A nanobody against an EVE domain-containing protein

This site on a bacterial EVE domain-containing protein mixes aliphatic side chains with charged residues and exposed loop backbone. A binder has to cover the greasy parts without leaving the neighbouring polar groups short of hydrogen bonds. All structures and binding outcomes here are computed, not measured.

Target: MKHWIAVISRAHARIAADSGFLQVCHGKAAPLRKTRAGDEVFIYCPRSEIGSGEILKTVEYQCVFNDDDIYQVEQFPGFKPFRKNVTFNRNFQSVALKDVIGLEFNTDPHWGMLARRGFFEISTHDAELLRIAMRRLE

Starting nanobody: QVQLVESGGGLVQAGGSLRLSCAASGSISSIRSMGWYRQAPGKERELVAAILGSSGNTYYADSVKGRFTISRDNAKNTVYLQMNSLKPEDTAVYYCAATSSSSPYAYWGQGTQVTVSS

Predicted complex (target, then binder):
Amino acid sequence: MKHWIAVISRAHARIAADSGFLQVCHGKAAPLRKTRAGDEVFIYCPRSEIGSGEILKTVEYQCVFNDDDIYQVEQFPGFKPFRKNVTFNRNFQSVALKDVIGLEFNTDPHWGMLARRGFFEISTHDAELLRIAMRRLE
Amino acid sequence: QVQLVESGGGLVQAGGSLRLSCAASGSISSIRSMGWYRQAPGKERELVAAILGSSGNTYYADSVKGRFTISRDNAKNTVYLQMNSLKPEDTAVYYCAATSSSSPYAYWGQGTQVTVSS
């Protein structure tokens, strides 16, 4: 099982959570080909909306790929993104990225480049920290 | 500003126990997460245990699971690290760290030496 960060706006993350799919990197297929059923994704939202909106810098959701099926849709005329179906964990809450003490991926000098890629792999250590930070207390 | 003051380090025989304390003062209402790092000579600083975010969930490094326990006394703004079944490889300087809603940077204590003799 691999662990991933997807970088998308909160508005788009909410649509993904409501619909049960994930598209990344402007709808490209290549990033999705690197994933397998059961892989875990943490959705990082730098802003509330694309290109504008409130600065957030929050991890809003966690989801898992349901299967290996990459499919294409026409979202609107001229835009045909690739998607994979995912299941979102409803017991997780959002967390400010800076409040997850001990993360490694965001201390790397290349963090800015990773964030601009929009989809990248993280360590088991970072995934465990995010999962623990996001879990609701009962 | 948040100040962190560690105490409880020292010399102990293998198999023994120590309890570290980290008292926070200053702008303590802004503190979100607190934890313990350690750094042995010639090694990188590693996260040992933490109380994460507003959830209060705890993290432990695999090397200390079952032996170390982190806890918080919110009334005293103090975080504890109970270290049991200590091993020579636990020898390090232990640092308390905290994140704050009012600062982009973590706050650090000055560190406390823990030495476990075989």

Numbering is sequential along each chain, with no antibody scheme. Initially, binder Leu47, Ala50 and Thr99 gather around target Ile101, while CDR2 meets the helix carrying target Ile132 and Ala133. Binder Lys65 forms a salt bridge with target Glu128. Every substitution is made in the binder, on the best design so far, which is called the baseline.

Next to the starting baseline, the variant with asparagine 57 to leucine and serine 100 to threonine is predicted to bind far worse. Binder Asn57 had hydrogen-bonded to the target backbone at Ile132 and Arg135, and the Ser100 backbone to target Lys98. Leucine's side chain cannot hydrogen-bond, but without a reliable model of the complex neither substitution can be singled out.

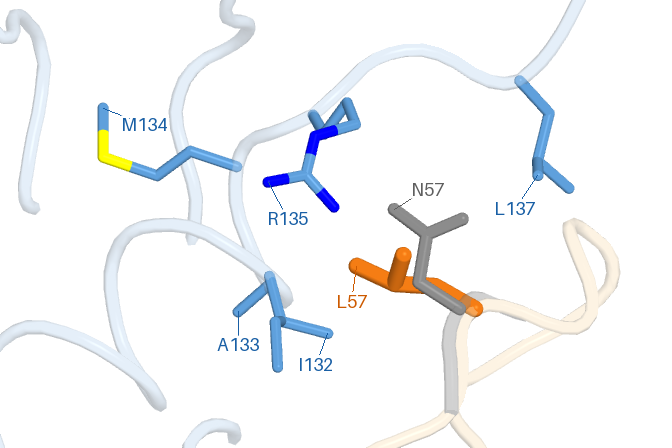
Asparagine 57 to leucine, overlaid on the baseline pose near target Ile132 and Arg135, with the old side chain gray, the new orange and the target blue. In every panel, a dashed line is a polar contact in that particular model; the description keeps to bonds found in a majority of the models.

With leucine 52 to phenylalanine, serine 55 to threonine and serine 102 to aspartate, the target is expected to find a far tighter partner. In CDR2, Phe52 keeps leucine's contacts with target Ile132 and Ala133 and adds Val100 and Ile101, plausibly bridging two hydrophobic patches. Thr55, unlike the loosely engaged serine, rests against target Gln93 and bonds to the Ala133 backbone. Asp102 in CDR3 finds no lasting partner. The contributions cannot be separated, and all three enter the baseline.

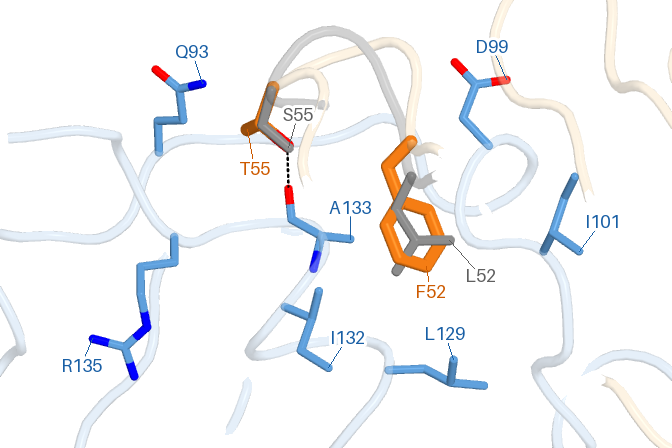
Leucine 52 to phenylalanine and serine 55 to threonine, with target Gln93, Ile101, Ile132 and Ala133.

Computed binding after phenylalanine 52 to isoleucine and threonine 58 to valine is far worse than the baseline's. Ile52 reaches only target Ala133, and binder Thr55 loses its backbone bond there. Position 58 stays peripheral, so losing the ring is the likelier cause.

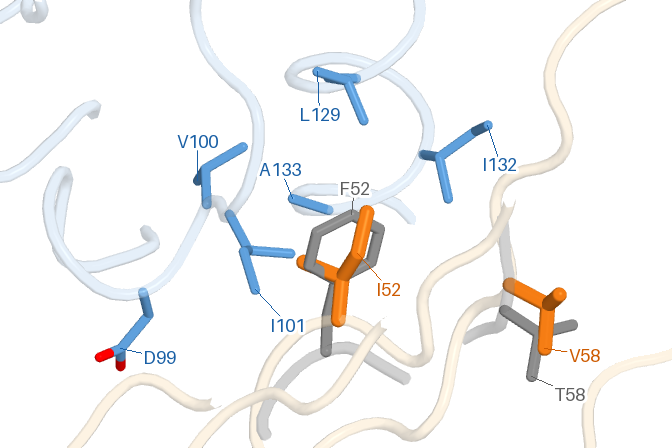
Phenylalanine 52 to isoleucine and threonine 58 to valine, with target Val100, Ile101 and Ala133.

Phenylalanine 52 to tryptophan, serine 54 to asparagine and alanine 97 to glycine are together modelled as strongly unfavorable. Trp52 keeps the ring contacts and bonds to the target Asp99 backbone, while position 97 remains marginal. However, binder positions 54 and 55 both lose their bonds to target Ala133, suggesting that the bulkier loop sits less well.

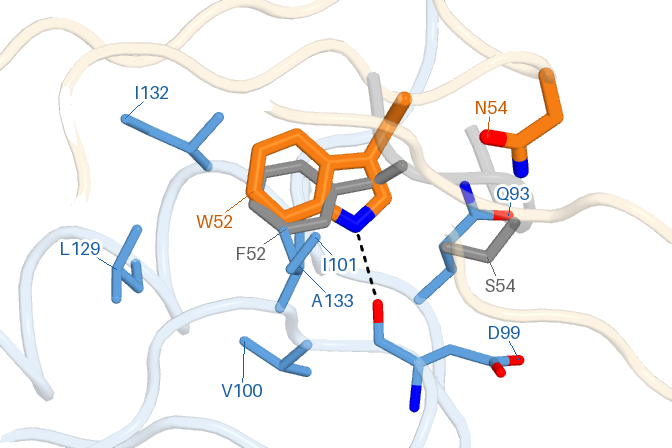
Phenylalanine 52 to tryptophan and serine 54 to asparagine, with target Gln93, Asp99 and Ala133.

The variant with asparagine 57 to methionine, tyrosine 59 to threonine and alanine 97 to leucine is a worse predicted binder than the baseline. Leu97 gains contact with target Ile101, but Met57 trades backbone bonds for contact with target Leu137. Thr59 retains target Leu129 while giving up Glu128 and Ile132. The CDR2 losses apparently outweigh the gain.

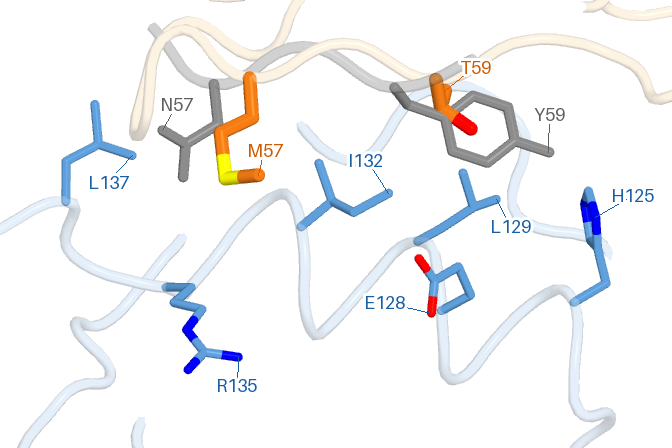
Asparagine 57 to methionine and tyrosine 59 to threonine, with target Glu128, Leu129, Ile132 and Leu137.

Alanine 106 to methionine is predicted to benefit binding. This CDR3 alanine had no persistent contact, whereas the longer, flexible methionine reaches target Ile101, probably burying more of its hydrophobic surface. Met106 joins the baseline.

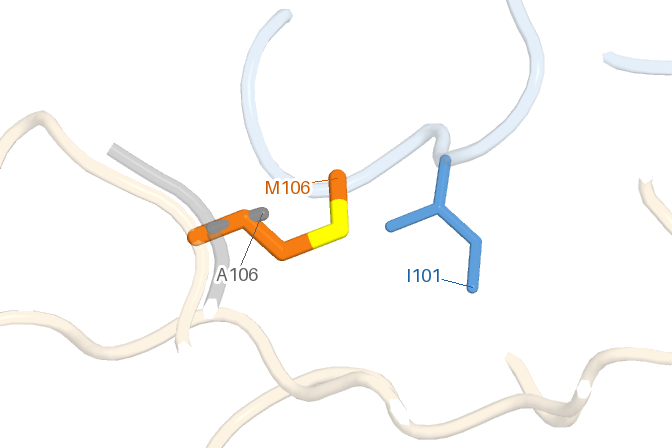
Alanine 106 to methionine, with target Ile101.

Next to this baseline, the variant with phenylalanine 52 to tyrosine and serine 54 to leucine is predicted to bind about equally well. Tyr52 adds a bond to the target Ile101 backbone, while Leu54 forfeits serine's contacts with target Gln93, Val95 and Ala133. The effects may cancel, and neither substitution is kept.

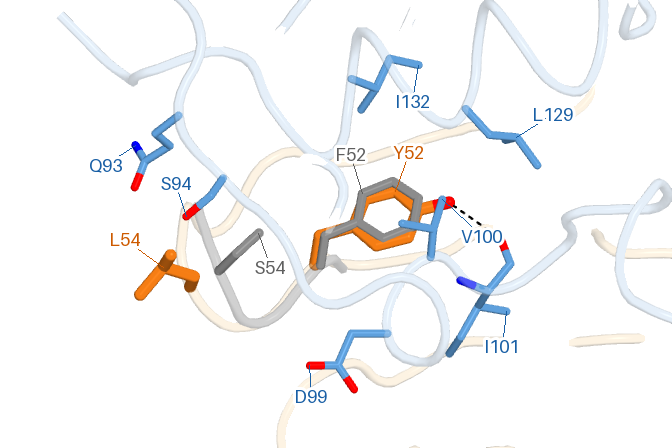
Phenylalanine 52 to tyrosine and serine 54 to leucine, with target Gln93, Val100 and Ile101.

Methionine 34 to glutamine with threonine 55 to asparagine is expected to give the target a tighter partner. Threonine had bonded to the target backbone only at Ala133; the Asn55 amide now serves Ile132 and Arg135 too, where the helix ends. Position 34 in CDR1 only grazes target Ile101 either way, so Asn55 is the plausible contributor, though it is not isolated. Both are carried forward.

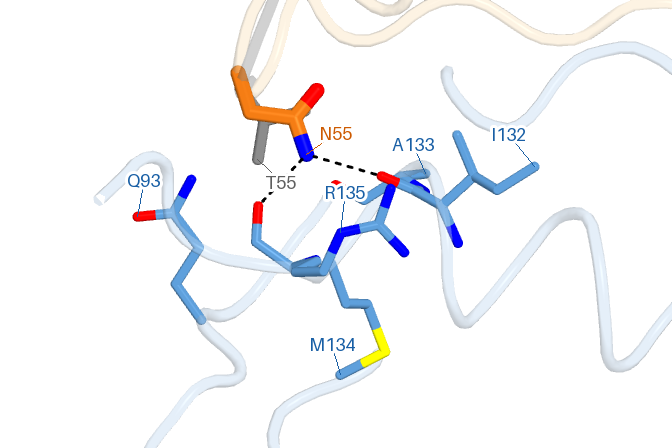
Threonine 55 to asparagine, with target Ile132, Ala133 and Arg135.

Modelled binding after glycine 35 to asparagine is far worse than the baseline's. This CDR1 glycine scarcely meets target Ile101, and the variant cannot be placed reliably, so contacts offer no explanation. There may be no room for a side chain.

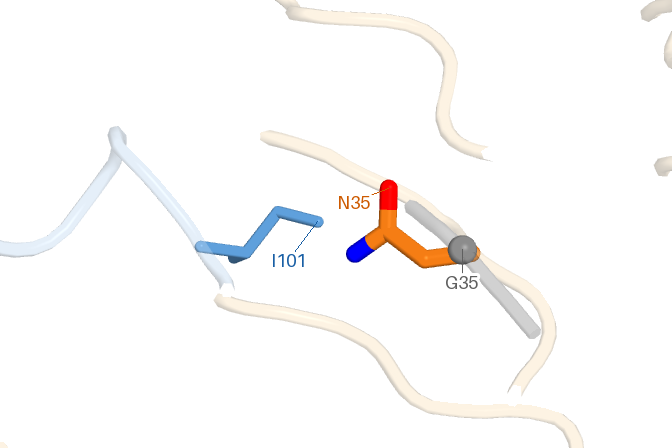
Glycine 35 to asparagine, with target Ile101.

Threonine 58 to serine has essentially no computed effect and is not kept. Both residues merely brush target Ile132, so the methyl group seems dispensable.

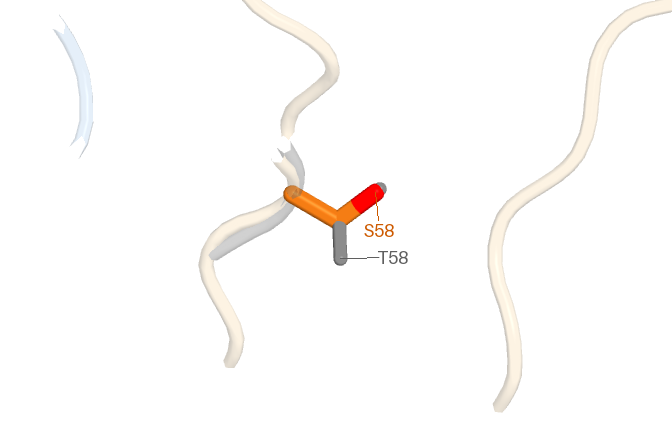
Threonine 58 to serine, with no target residue near enough to draw.

The glutamine 34 to histidine variant is predicted to be about as good a binder as the baseline. Neither residue makes much contact with target Ile101, although other binder contacts shuffle around it. Gln34 stays.

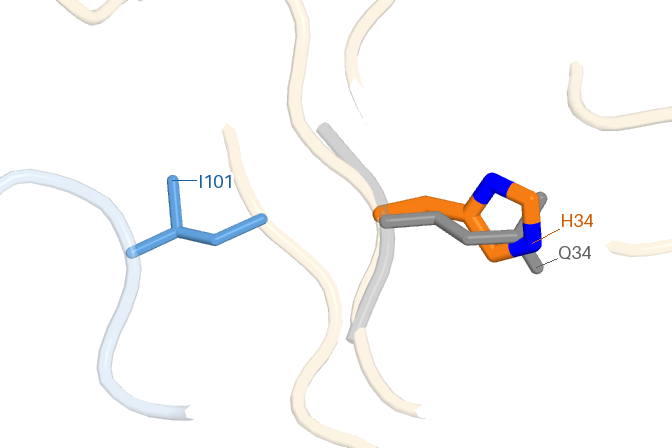
Glutamine 34 to histidine, with target Ile101.

Arginine 32 to serine, glycine 35 to aspartate and asparagine 55 to alanine are together predicted to be highly detrimental. No dependable bound arrangement emerges. The changes remove the arginine that lay against target Asp99 and the amide that held the helix end, and again put a side chain at binder position 35. Any of these could matter.

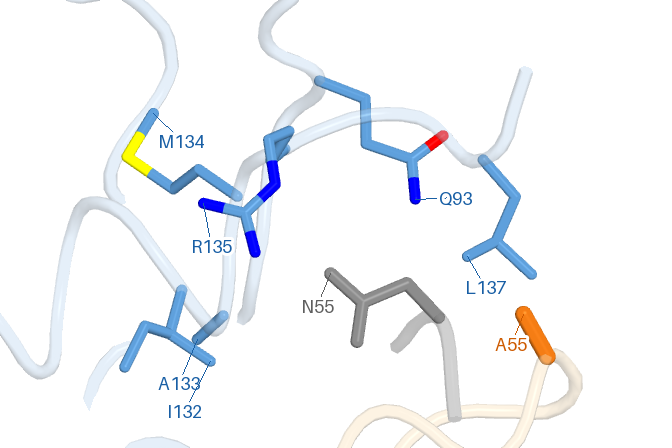
Asparagine 55 to alanine, overlaid on the baseline pose near target Ile132, Ala133 and Arg135.

Against the baseline, the methionine 106 to tyrosine variant is modelled to bind about equally well. Tyr106 still covers target Ile101 and adds a bond to the Gly102 backbone, but binder Leu47 and Ala50 lose contact with Ile101, perhaps offsetting the gain. Met106 stays.

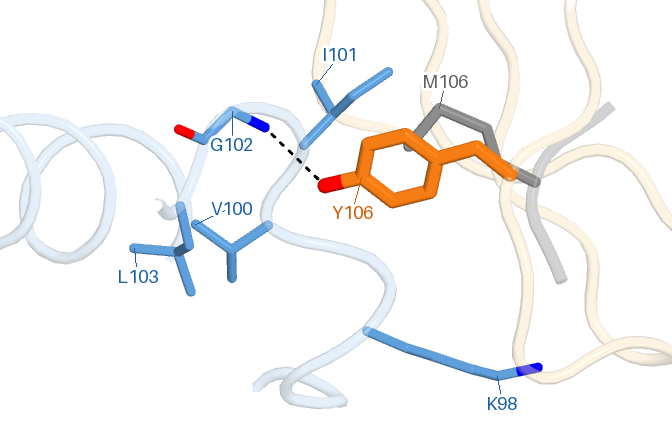
Methionine 106 to tyrosine, with target Ile101 and Gly102.

With tyrosine 59 to tryptophan, the target is expected to find an essentially unchanged partner. Trp59 extends along the target helix to His125 and hydrogen-bonds to Glu128. In possible compensation, binder Tyr37 and Asn57 lose their bonds to target Gly102 and Arg135, respectively. Tyr59 is retained.

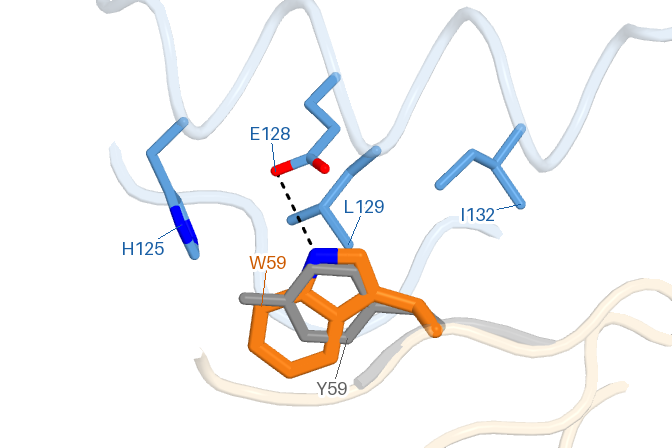
Tyrosine 59 to tryptophan, with target His125, Glu128, Leu129 and Ile132.

Predicted binding after glycine 35 to valine and tyrosine 59 to glycine falls far below the baseline's. The complex is too uncertain to read contacts from. Crowding at binder position 35 and losing the ring that covered target Glu128, Leu129 and Ile132 are both plausible causes.

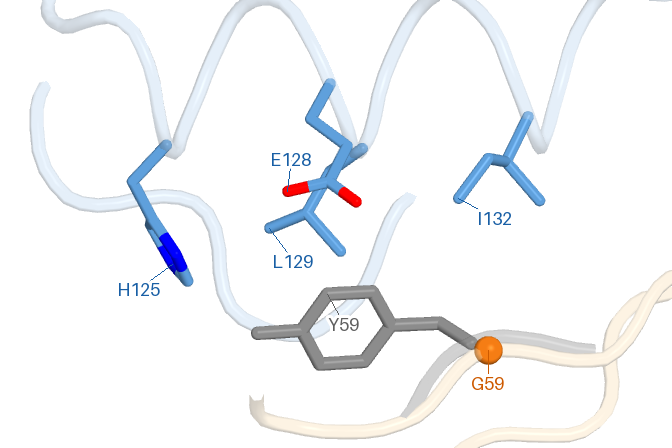
Tyrosine 59 to glycine, overlaid on the baseline pose near target Glu128, Leu129 and Ile132.

Asparagine 57 to tyrosine with tyrosine 59 to arginine is computed to be strongly unfavorable. Again the binder has no trustworthy placement. A bulky ring replaces a backbone-binding amide, and a charge replaces the ring over target Leu129 and Ile132; either might disrupt the fit.

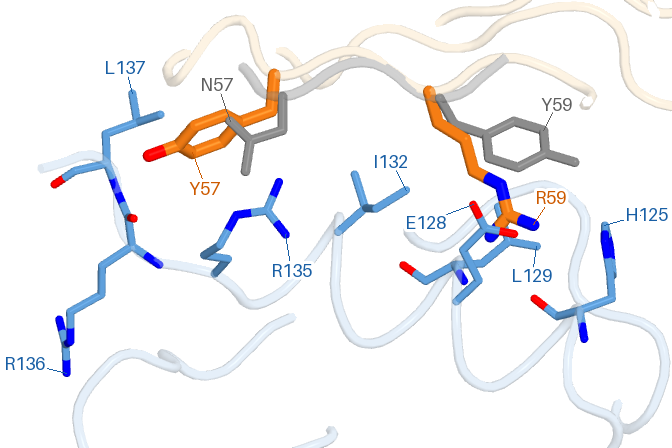
Asparagine 57 to tyrosine and tyrosine 59 to arginine, overlaid on the baseline pose near target Glu128, Ile132 and Arg135.

The variant with asparagine 57 to methionine and serine 101 to glutamine is about as good a predicted binder as the baseline. Met57 exchanges backbone bonds for contact with target Arg135 and Leu137, perhaps tolerable because binder Asn55 holds the same backbone. Position 101 in CDR3 hardly engages target Lys98 before or after. Neither substitution is kept.

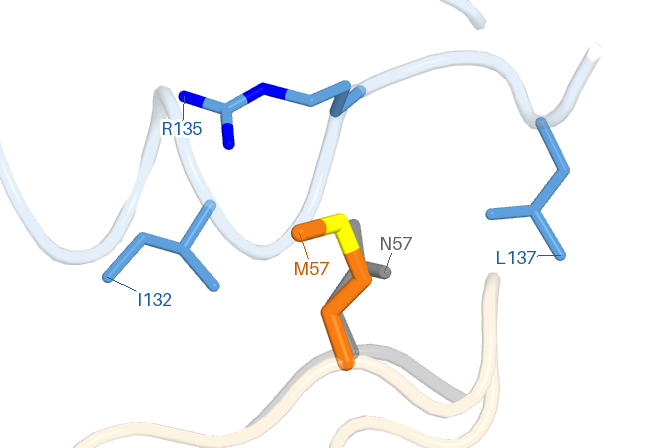
Asparagine 57 to methionine, with target Ile132, Arg135 and Leu137.

The best design overall carries Gln34, Phe52, Asn55, Asp102 and Met106. It is predicted to bind far better than the start, with a confidently modelled interface.

Final nanobody: QVQLVESGGGLVQAGGSLRLSCAASGSISSIRSQGWYRQAPGKERELVAAIFGSNGNTYYADSVKGRFTISRDNAKNTVYLQMNSLKPEDTAVYYCAATSSDSPYMYWGQGTQVTVSS

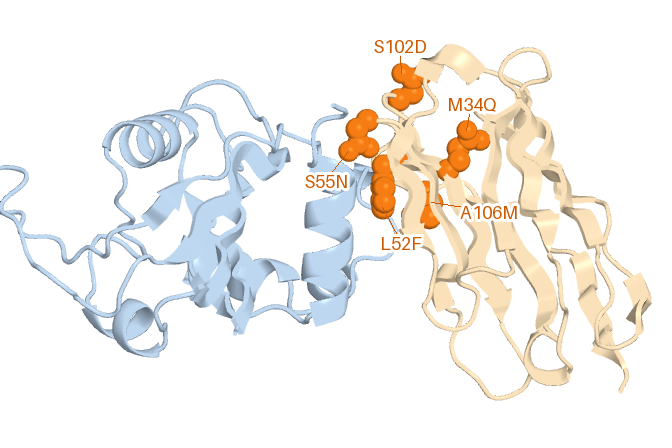
The final complex, with the target pale blue, the binder pale orange and side chains that differ from the start as orange spheres.

The predictions favor a binder that covers the target's hydrophobic surface around Ile101 and Ile132 and hydrogen-bonds to the adjoining backbone. On the binder, that means a phenylalanine-sized ring at 52, methionine or tyrosine at 106, and tyrosine or tryptophan at 59. Small polar side chains at 54, 55 and 57 suit the end of the target helix, although methionine can be accommodated at 57. Around these, binder Ser33 and Thr99 bond to target Asp99, the CDR3 backbone to target Lys98, and binder Lys65 pairs with target Glu128, none of these interactions having been tested alone. Binder positions 34 and 58 tolerate modest changes.

The predictions disfavor replacing binder Gly35. They also argue, from combined substitutions only, against isoleucine or tryptophan at 52, leucine or tyrosine at 57, and losing the ring at 59. An added hydrogen bond appears to buy little when it comes at the cost of neighbouring contacts.